User: Which surface of the target does this minibinder cover? The target is the histone-like DNA-binding protein of Rickettsia conorii.

Target sequence: MTITKAKIAAMLSSKLGFSNNLCEEIVHTVFSNILEIAKEQKLTLKNFGSFEVKQKNPRPGINFHTKAPVIIESKKHLRFVPSSKLKALINESTR

Starting binder, 63 residues: MGPNEIEIDEEDLTIPSPNPDVVLKEMFKMVESVVEYVIENGAKTPKEIIKNSKKALLEMAKE

Predicted complex (target, then binder):
């Protein structure tokens, strides 16, 4: 199941009274900043979890126009690892 | 990928867990905490909240 940043923004708008567009900008900025920080160092938030960037190695691919080998550039993946407290909440709810 | 790991793409959070509502709630609380931290430290406008969110994340991580 996919949680969208727009849904988080709607919740924030409802709680704080800001416009939905403003809350979408805030949510986008928070996650972009987390990504920027995580590129340089693992970002750990107490009682919540940690964010880290995993970058896949470049790998060979095929150019569909030339049929020649090319290097497919890696892309950044932001990974969130829940804290022990959050993991307990997630797993407790599954039973 | 390990158990309970969450992959975050540019637009969406992909949760390979039967409990997406728990994760959604906690992600919302984290974002709310960043906003509240920035406001408590003197931000008065939406632009100031956005401008100072990176600093807030770094300070919260030091705790």
């Amino acid at each position: 199941m996919t949680i969208t940043k727009a849904k988080i923004a709607a919740m924030l708008s409802s709680k704080l009274g800001f416009s939905n567009n403003l809350c979408e900008e805030i949510v986008h900025t928070v996650f972009s900043n987390i990504l920027e920080i995580a590129k340089e160092q693992k970002l750990t938030l107490k009682n919540f979890g940690s964010f880290e960037v995993k970058q896949k190695n470049p790998r060979p691919g095929i150019n569909f126009h030339t049929k020649a080998p090319v290097i497919i550039e890696s892309k950044k993946h932001l990974r969130f690892v829940p804290s022990s407290k959050l993991k307990a909440l997630i797993n407790e709810s599954t039973r | 990928m390990g158990p309970n790991e969450i992959e975050i793409d540019e637009e969406d959070l992909t949760i390979p867990s039967p409990n997406p509502d728990v994760v959604l709630k906690e992600m919302f609380k984290m974002v709310e905490s960043v906003v509240e931290y920035v406001i408590e430290n003197g931000a008065k406008t939406p632009k100031e909240i956005i401008k100072n969110s990176k600093k807030a994340l770094l300070e919260m991580a030091k705790e």

Advisor: It covers a broad, largely hydrophobic face formed by the target's helices and strands. Two short binder strands pair with target backbone, one at L78 and F80, the other at M1 and I3. The binder's first helix lies across target I3, M11, F31 and F48, and its second follows the target helix from L22 to I37. Every structure and binding effect described here is computed rather than measured.

Each candidate is compared with the parent, meaning the best design so far.

User: What do I15A, S53Y and L57F do together?

Advisor: Computed binding goes down. In the second strand, alanine loses the packing against target I3 and the backbone hydrogen bond to M1. In the second helix, tyrosine trades a hydrogen bond to target N33 for contact with I26 and V30, while phenylalanine reaches additional target residues. The added bulk may not repay the lost bonds, though no substitution is isolated.

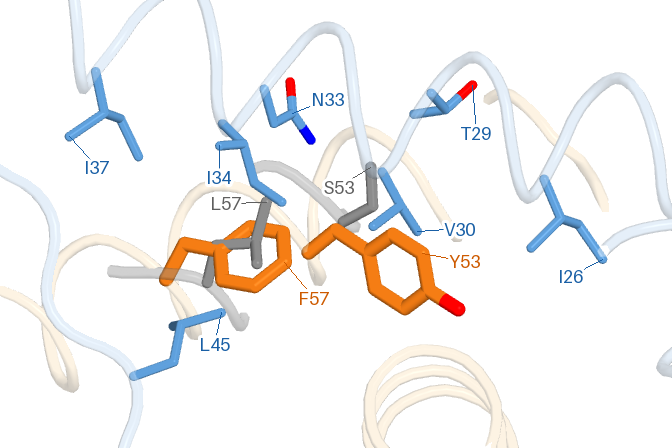
L57F and S53Y near target I26, V30, N33 and I37, with old side chains gray, new ones orange and target residues blue. Here and below, any dashes link polar atoms that lie close in one sampled model; a bond that most other predictions lack is treated as absent in the text.

User: And D12N, S17K and V22K?

Advisor: Predicted binding is unchanged. In the first helix, K22 gives up target L89 but forms a salt bridge with E92. The binder's loop residue K17 settles against target I90, while its N12 loses target T2. These gains and losses may cancel.

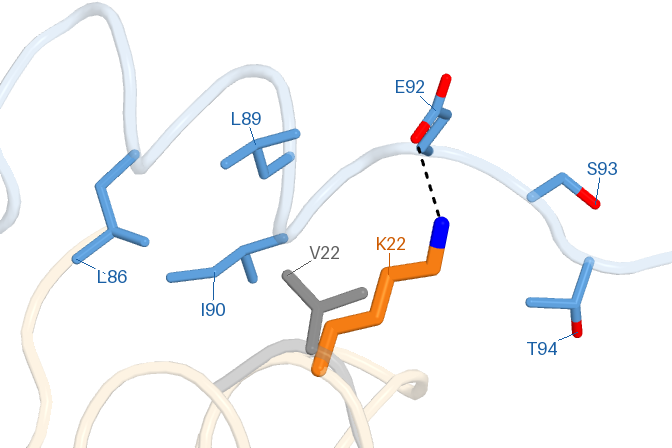
V22K beside target L89, I90 and E92.

User: What about N19H, just before the first helix?

Advisor: It is predicted to be neutral. Asparagine hydrogen-bonds to the backbone of target I90 and rests against S93, whereas histidine meets target T94 instead. That particular hydrogen bond seems dispensable.

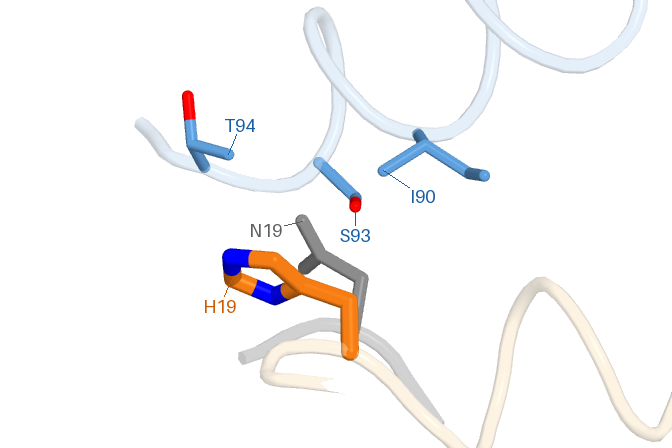
N19H with target I90, S93 and T94.

User: How does E32A fare in the first helix?

Advisor: This substitution is predicted to be harmless. Alanine still touches target K15 but cannot form glutamate's salt bridge. Water competes for surface charges, which may explain why the pair adds little.

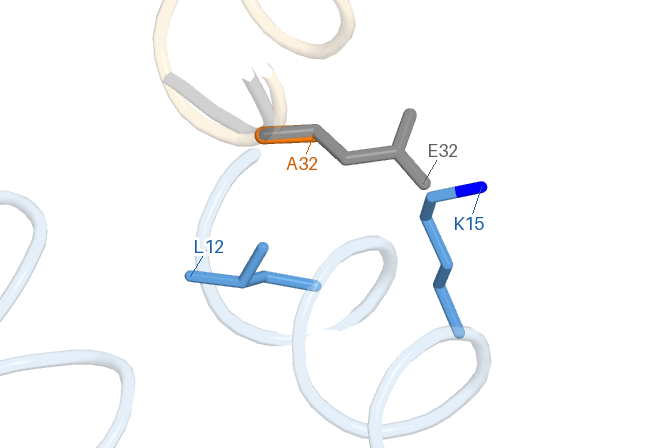
E32A next to target L12 and K15.

User: What happens with E11Q, I49M and K54Y?

Advisor: Predicted binding is slightly reduced. The loop glutamine gains hydrogen bonds to target H28 and S32. In the second helix, however, methionine keeps target F18 but loses I26, and tyrosine forfeits the salt bridge to target E36. The losses may narrowly outweigh the gains.

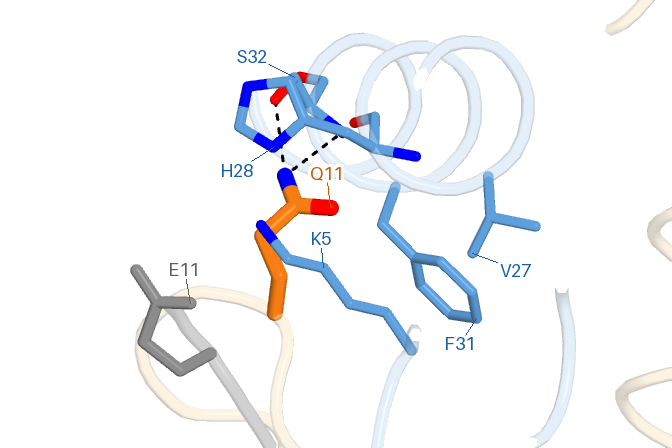
E11Q among target K5, H28, F31 and S32.

User: Does I50L in the second helix make a difference?

Advisor: Computed binding stays about level. Both side chains lie against target E25, I26 and T29, suggesting that this patch accepts either branching pattern.

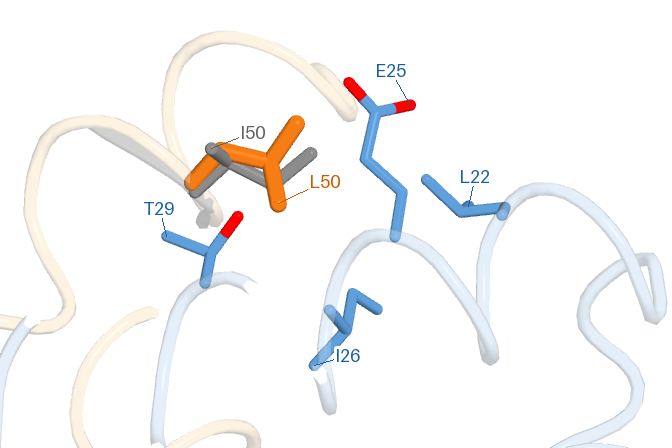
I50L against target E25, I26 and T29.

User: What about D12N, K25F and E36K?

Advisor: Computed binding goes up, and this candidate becomes the parent, with all three carried forward. The contacts do not readily explain why. Binder N12 loses its packing with target T2, and in the first helix F25 only grazes target M11, while position 36 has no lasting contact before or after. D12N also appears in an earlier neutral candidate, but no single substitution can take the credit.

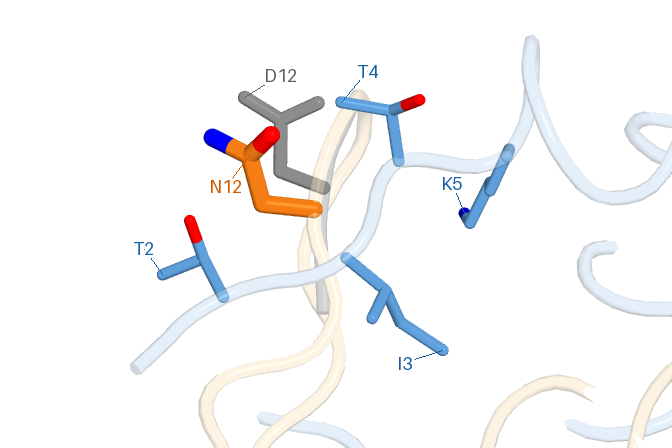
D12N near target T2, I3 and T4.

User: How do V31M and E63F compare with that parent?

Advisor: They are predicted to be neutral. In the first helix, methionine retains valine's contacts with target L12 and V30 and adds V27 and F31, so there appears to be room for a flexible chain. The binder's terminal residue only brushes target K46 either way.

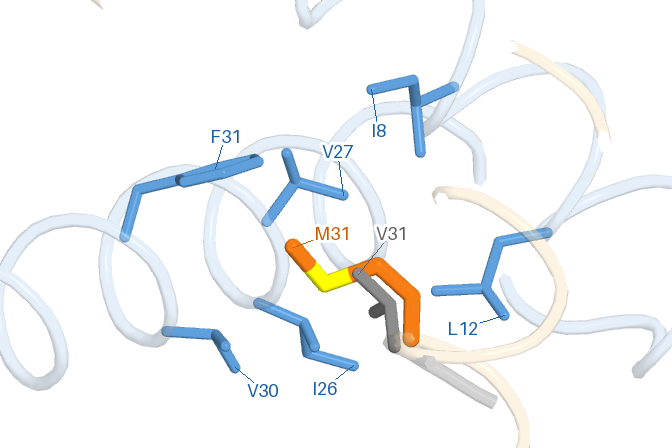
V31M among target L12, V27, V30 and F31.

User: And N4D, E10P and F28S?

Advisor: The predicted effect is probably negative. Binder position 4 keeps its contact with target K87. Proline, which has no amide hydrogen, loses the loop's backbone hydrogen bond to target K5 and touches L35 instead. In the first helix, serine keeps target M11 but loses the ring's contacts with L12 and K15. Either loss could matter.

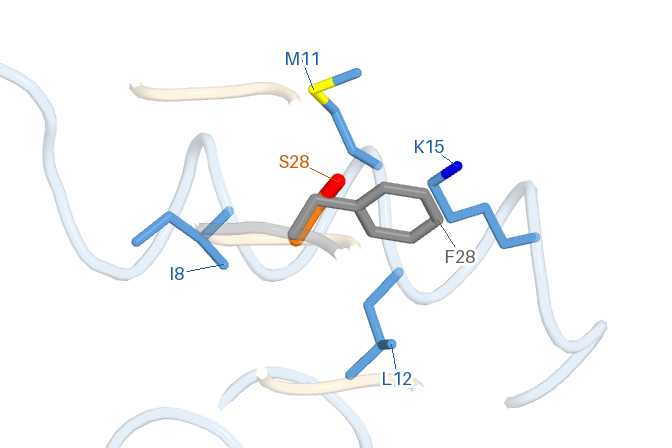
F28S facing target M11, L12 and K15.

User: What comes of I15V, P18N and L57N?

Advisor: The combination is predicted to be harmful. Valine keeps the backbone bond to target M1 but no longer packs against I3, while binder N18 makes firmer contact with target M1. At binder position 57, leucine's packing against target N33, I34 and I37 dwindles to glancing contact. A polar amide plausibly suits that mostly hydrophobic patch poorly, though the shorter strand side chain may contribute.

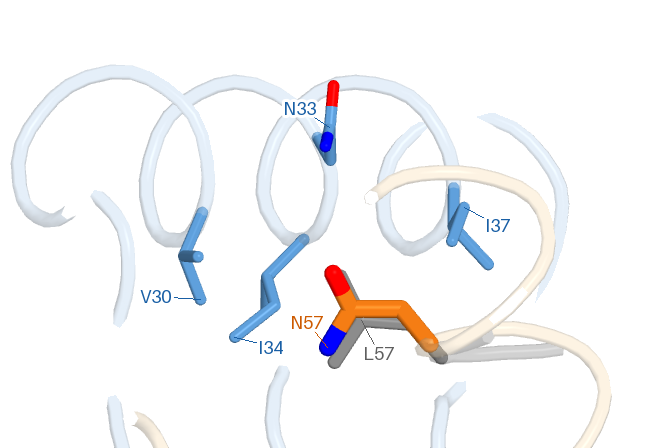
L57N beside target V30, N33, I34 and I37.

User: What about N4R with M30I?

Advisor: Predicted binding is reduced. From the first helix, methionine reaches target V30, F31, I34 and F48, whereas the shorter, branched isoleucine meets only L45 and F48. Arginine takes over the backbone pairing with target F80 from binder I6, and the salt bridge to target R79 disappears. Poorer filling or shifted strand pairing could be responsible.

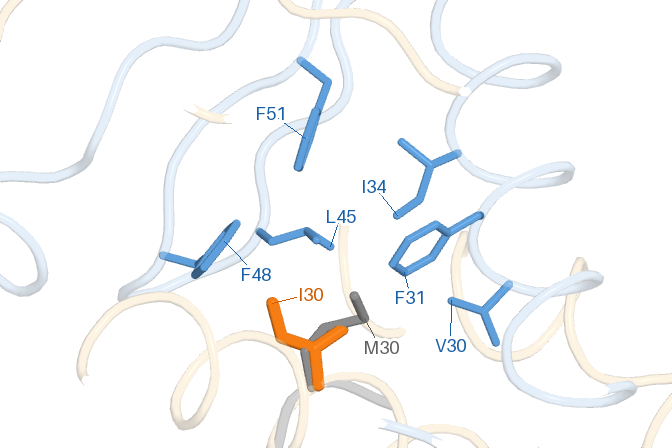
M30I among target V30, F31, I34, L45 and F48.

User: And M60L, late in the second helix?

Advisor: It is predicted to be harmless. Both residues merely skim target L45, consistent with a peripheral position.

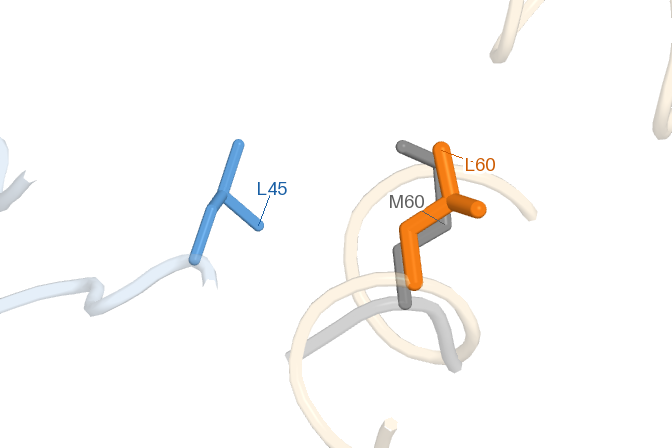
M60L near target L45.

User: How does a candidate with I6V, V23M and L57V do?

Advisor: Its computed binding goes down. Binder V6 pairs with the backbone of target L78 instead of F80, suggesting a slipped strand. In the first helix, methionine exchanges target I90 for I3, F80 and L86. Binder V57 keeps target I37 and gains L43, but loses N33 and I34. Any of these rearrangements might carry the cost.

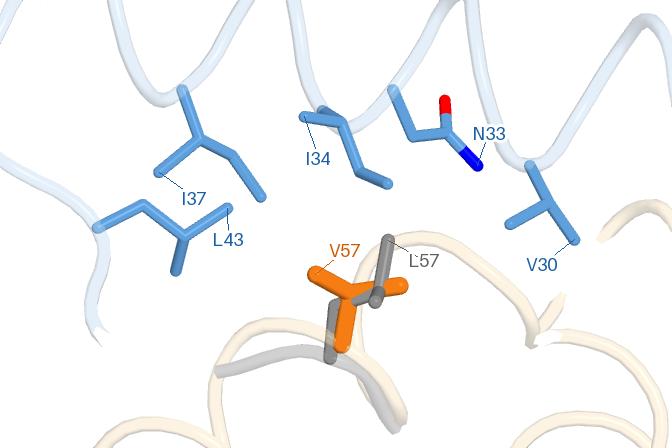
L57V with target N33, I34, I37 and L43.

User: What do E5Q and I6M do?

Advisor: They are predicted to be deleterious. Glutamine replaces the salt bridge to target R79 with a hydrogen bond. Methionine keeps the pairing with target F80 and adds contact with P82, but farther along, the binder loses backbone bonds to target K5. The missing charge may matter, as may the loss of a beta-branched residue that favors strands.

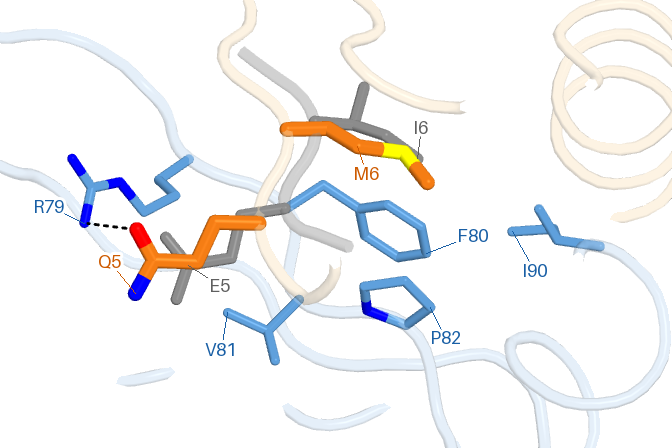
I6M and E5Q along target R79, F80, V81 and P82.

User: What about E5D with F28S?

Advisor: Predicted binding is improved, and both pass into the new parent. The shorter aspartate keeps the salt bridge to target R79 while no longer sitting close to target E52, which may relieve repulsion. Serine touches target M11 and K15 but loses L12. Since F28S also occurs in a probably harmful candidate, its own effect is unclear, but the ring appears unnecessary.

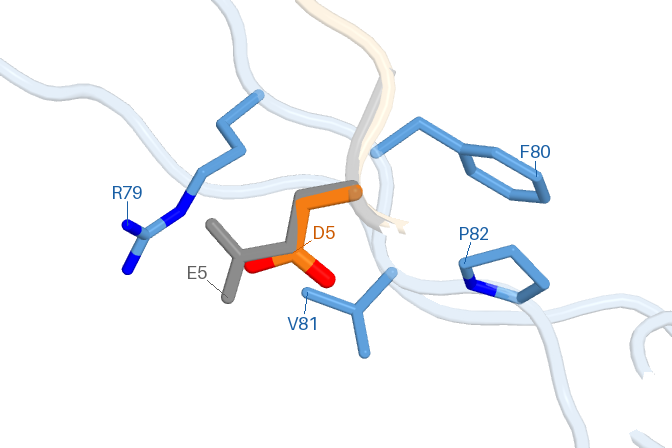
E5D beside target R79 and V81.

User: And P18K with V31W?

Advisor: Computed binding goes down sharply. The loop lysine has no stable partner, where proline lightly touches target M1. Tryptophan keeps target L12 and V30, loses V27 and adds I8, F31 and I34, while binder L13 loses target I3. Given that methionine seems tolerated here, the large rigid ring may disturb nearby packing, although removing proline could also loosen the loop.

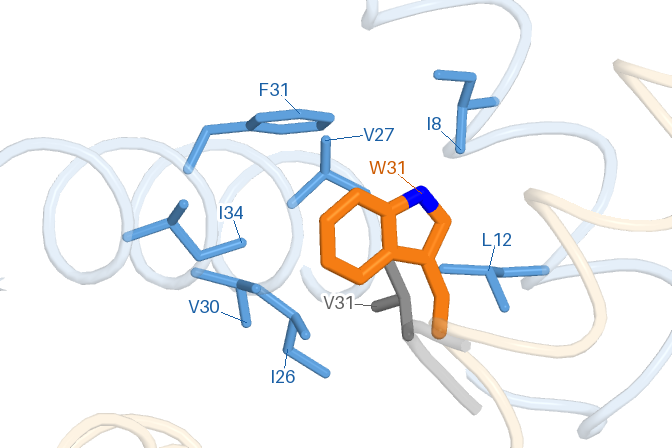
V31W among target I8, L12, V30, F31 and I34.

User: What does E63Q do at the binder's C terminus?

Advisor: It is predicted to be beneficial and joins the parent. Both side chains only brush target K46, so local contacts offer no explanation. Elsewhere, binder M1 gains contact with target R79, and binder N19 hydrogen-bonds to the backbone of target S93, with no evident link to the substitution.

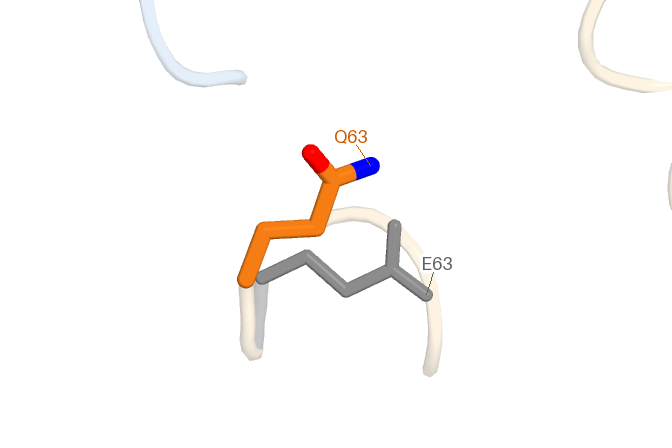
E63Q, with no target residue close enough to draw.

User: How about I8F, S53H and L57Y?

Advisor: The predicted effect is strongly negative. In the first strand, phenylalanine keeps isoleucine's contacts with target F31, F51 and L78. Histidine loses serine's hydrogen bond to target N33, while tyrosine makes one and retains leucine's packing partners. All three side chains grow, so crowding is plausible, but the contacts alone do not explain so large a drop.

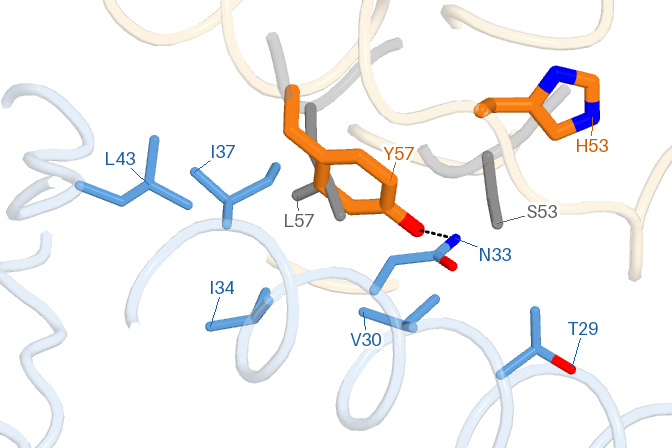
L57Y and S53H facing target V30, N33, I34 and I37.

User: What does I50L do in the current parent?

Advisor: Predicted binding is again essentially unchanged, and the parent stays. Leucine keeps target E25 and T29 and adds I26, supporting the idea that either isomer fits.

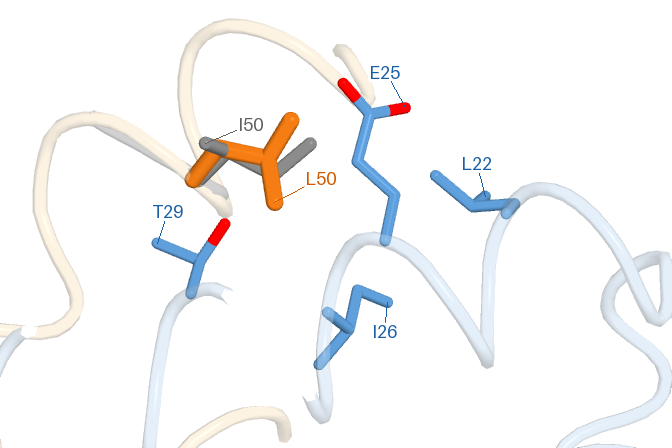
I50L near target L22, E25, I26 and T29.

User: Which design comes out best overall?

Advisor: The one carrying E5D, D12N, K25F, F28S, E36K and E63Q. Its predicted binding is greatly improved over the start, and its interface is modelled with confidence.

Its sequence: MGPNDIEIDEENLTIPSPNPDVVLFEMSKMVESVVKYVIENGAKTPKEIIKNSKKALLEMAKQ

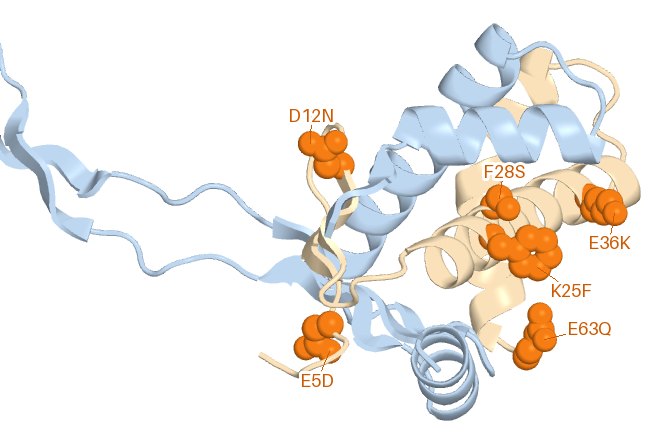
The whole complex, with the target pale blue, the binder pale orange and side chains that differ from the start as orange spheres.

User: So what does this target want from a binder?

Advisor: The predictions favor paired strands and hydrophobic side chains of moderate size. Binder I6 and I8 pair with target F80 and L78, and binder L13 and I15 with target I3 and M1. Beside the first strand, they favor an acid at binder position 5 that reaches target R79 while staying clear of target E52, as aspartate does.

In the first helix, binder M27, M30 and V31 cover the hydrophobic surface around target L12, V30, F31 and F48. In the second, the favored arrangement is a small hydrogen-bonding S53 facing target N33, leucine at 57 against target I34 and I37, and K54 near target E36. Binder positions 19, 32, 50 and 60 each tolerate the replacement tried.

The predictions argue against shrinking binder I15, shifting the first strand's pairing, or placing bulky rings at binder positions 31 and 53. Every candidate that replaces L57, whether with an aromatic, polar or smaller residue, has reduced computed binding. These cautions all come from combined substitutions, so each is an inference, but together they suggest that a side chain's fit matters more than how many target residues it reaches.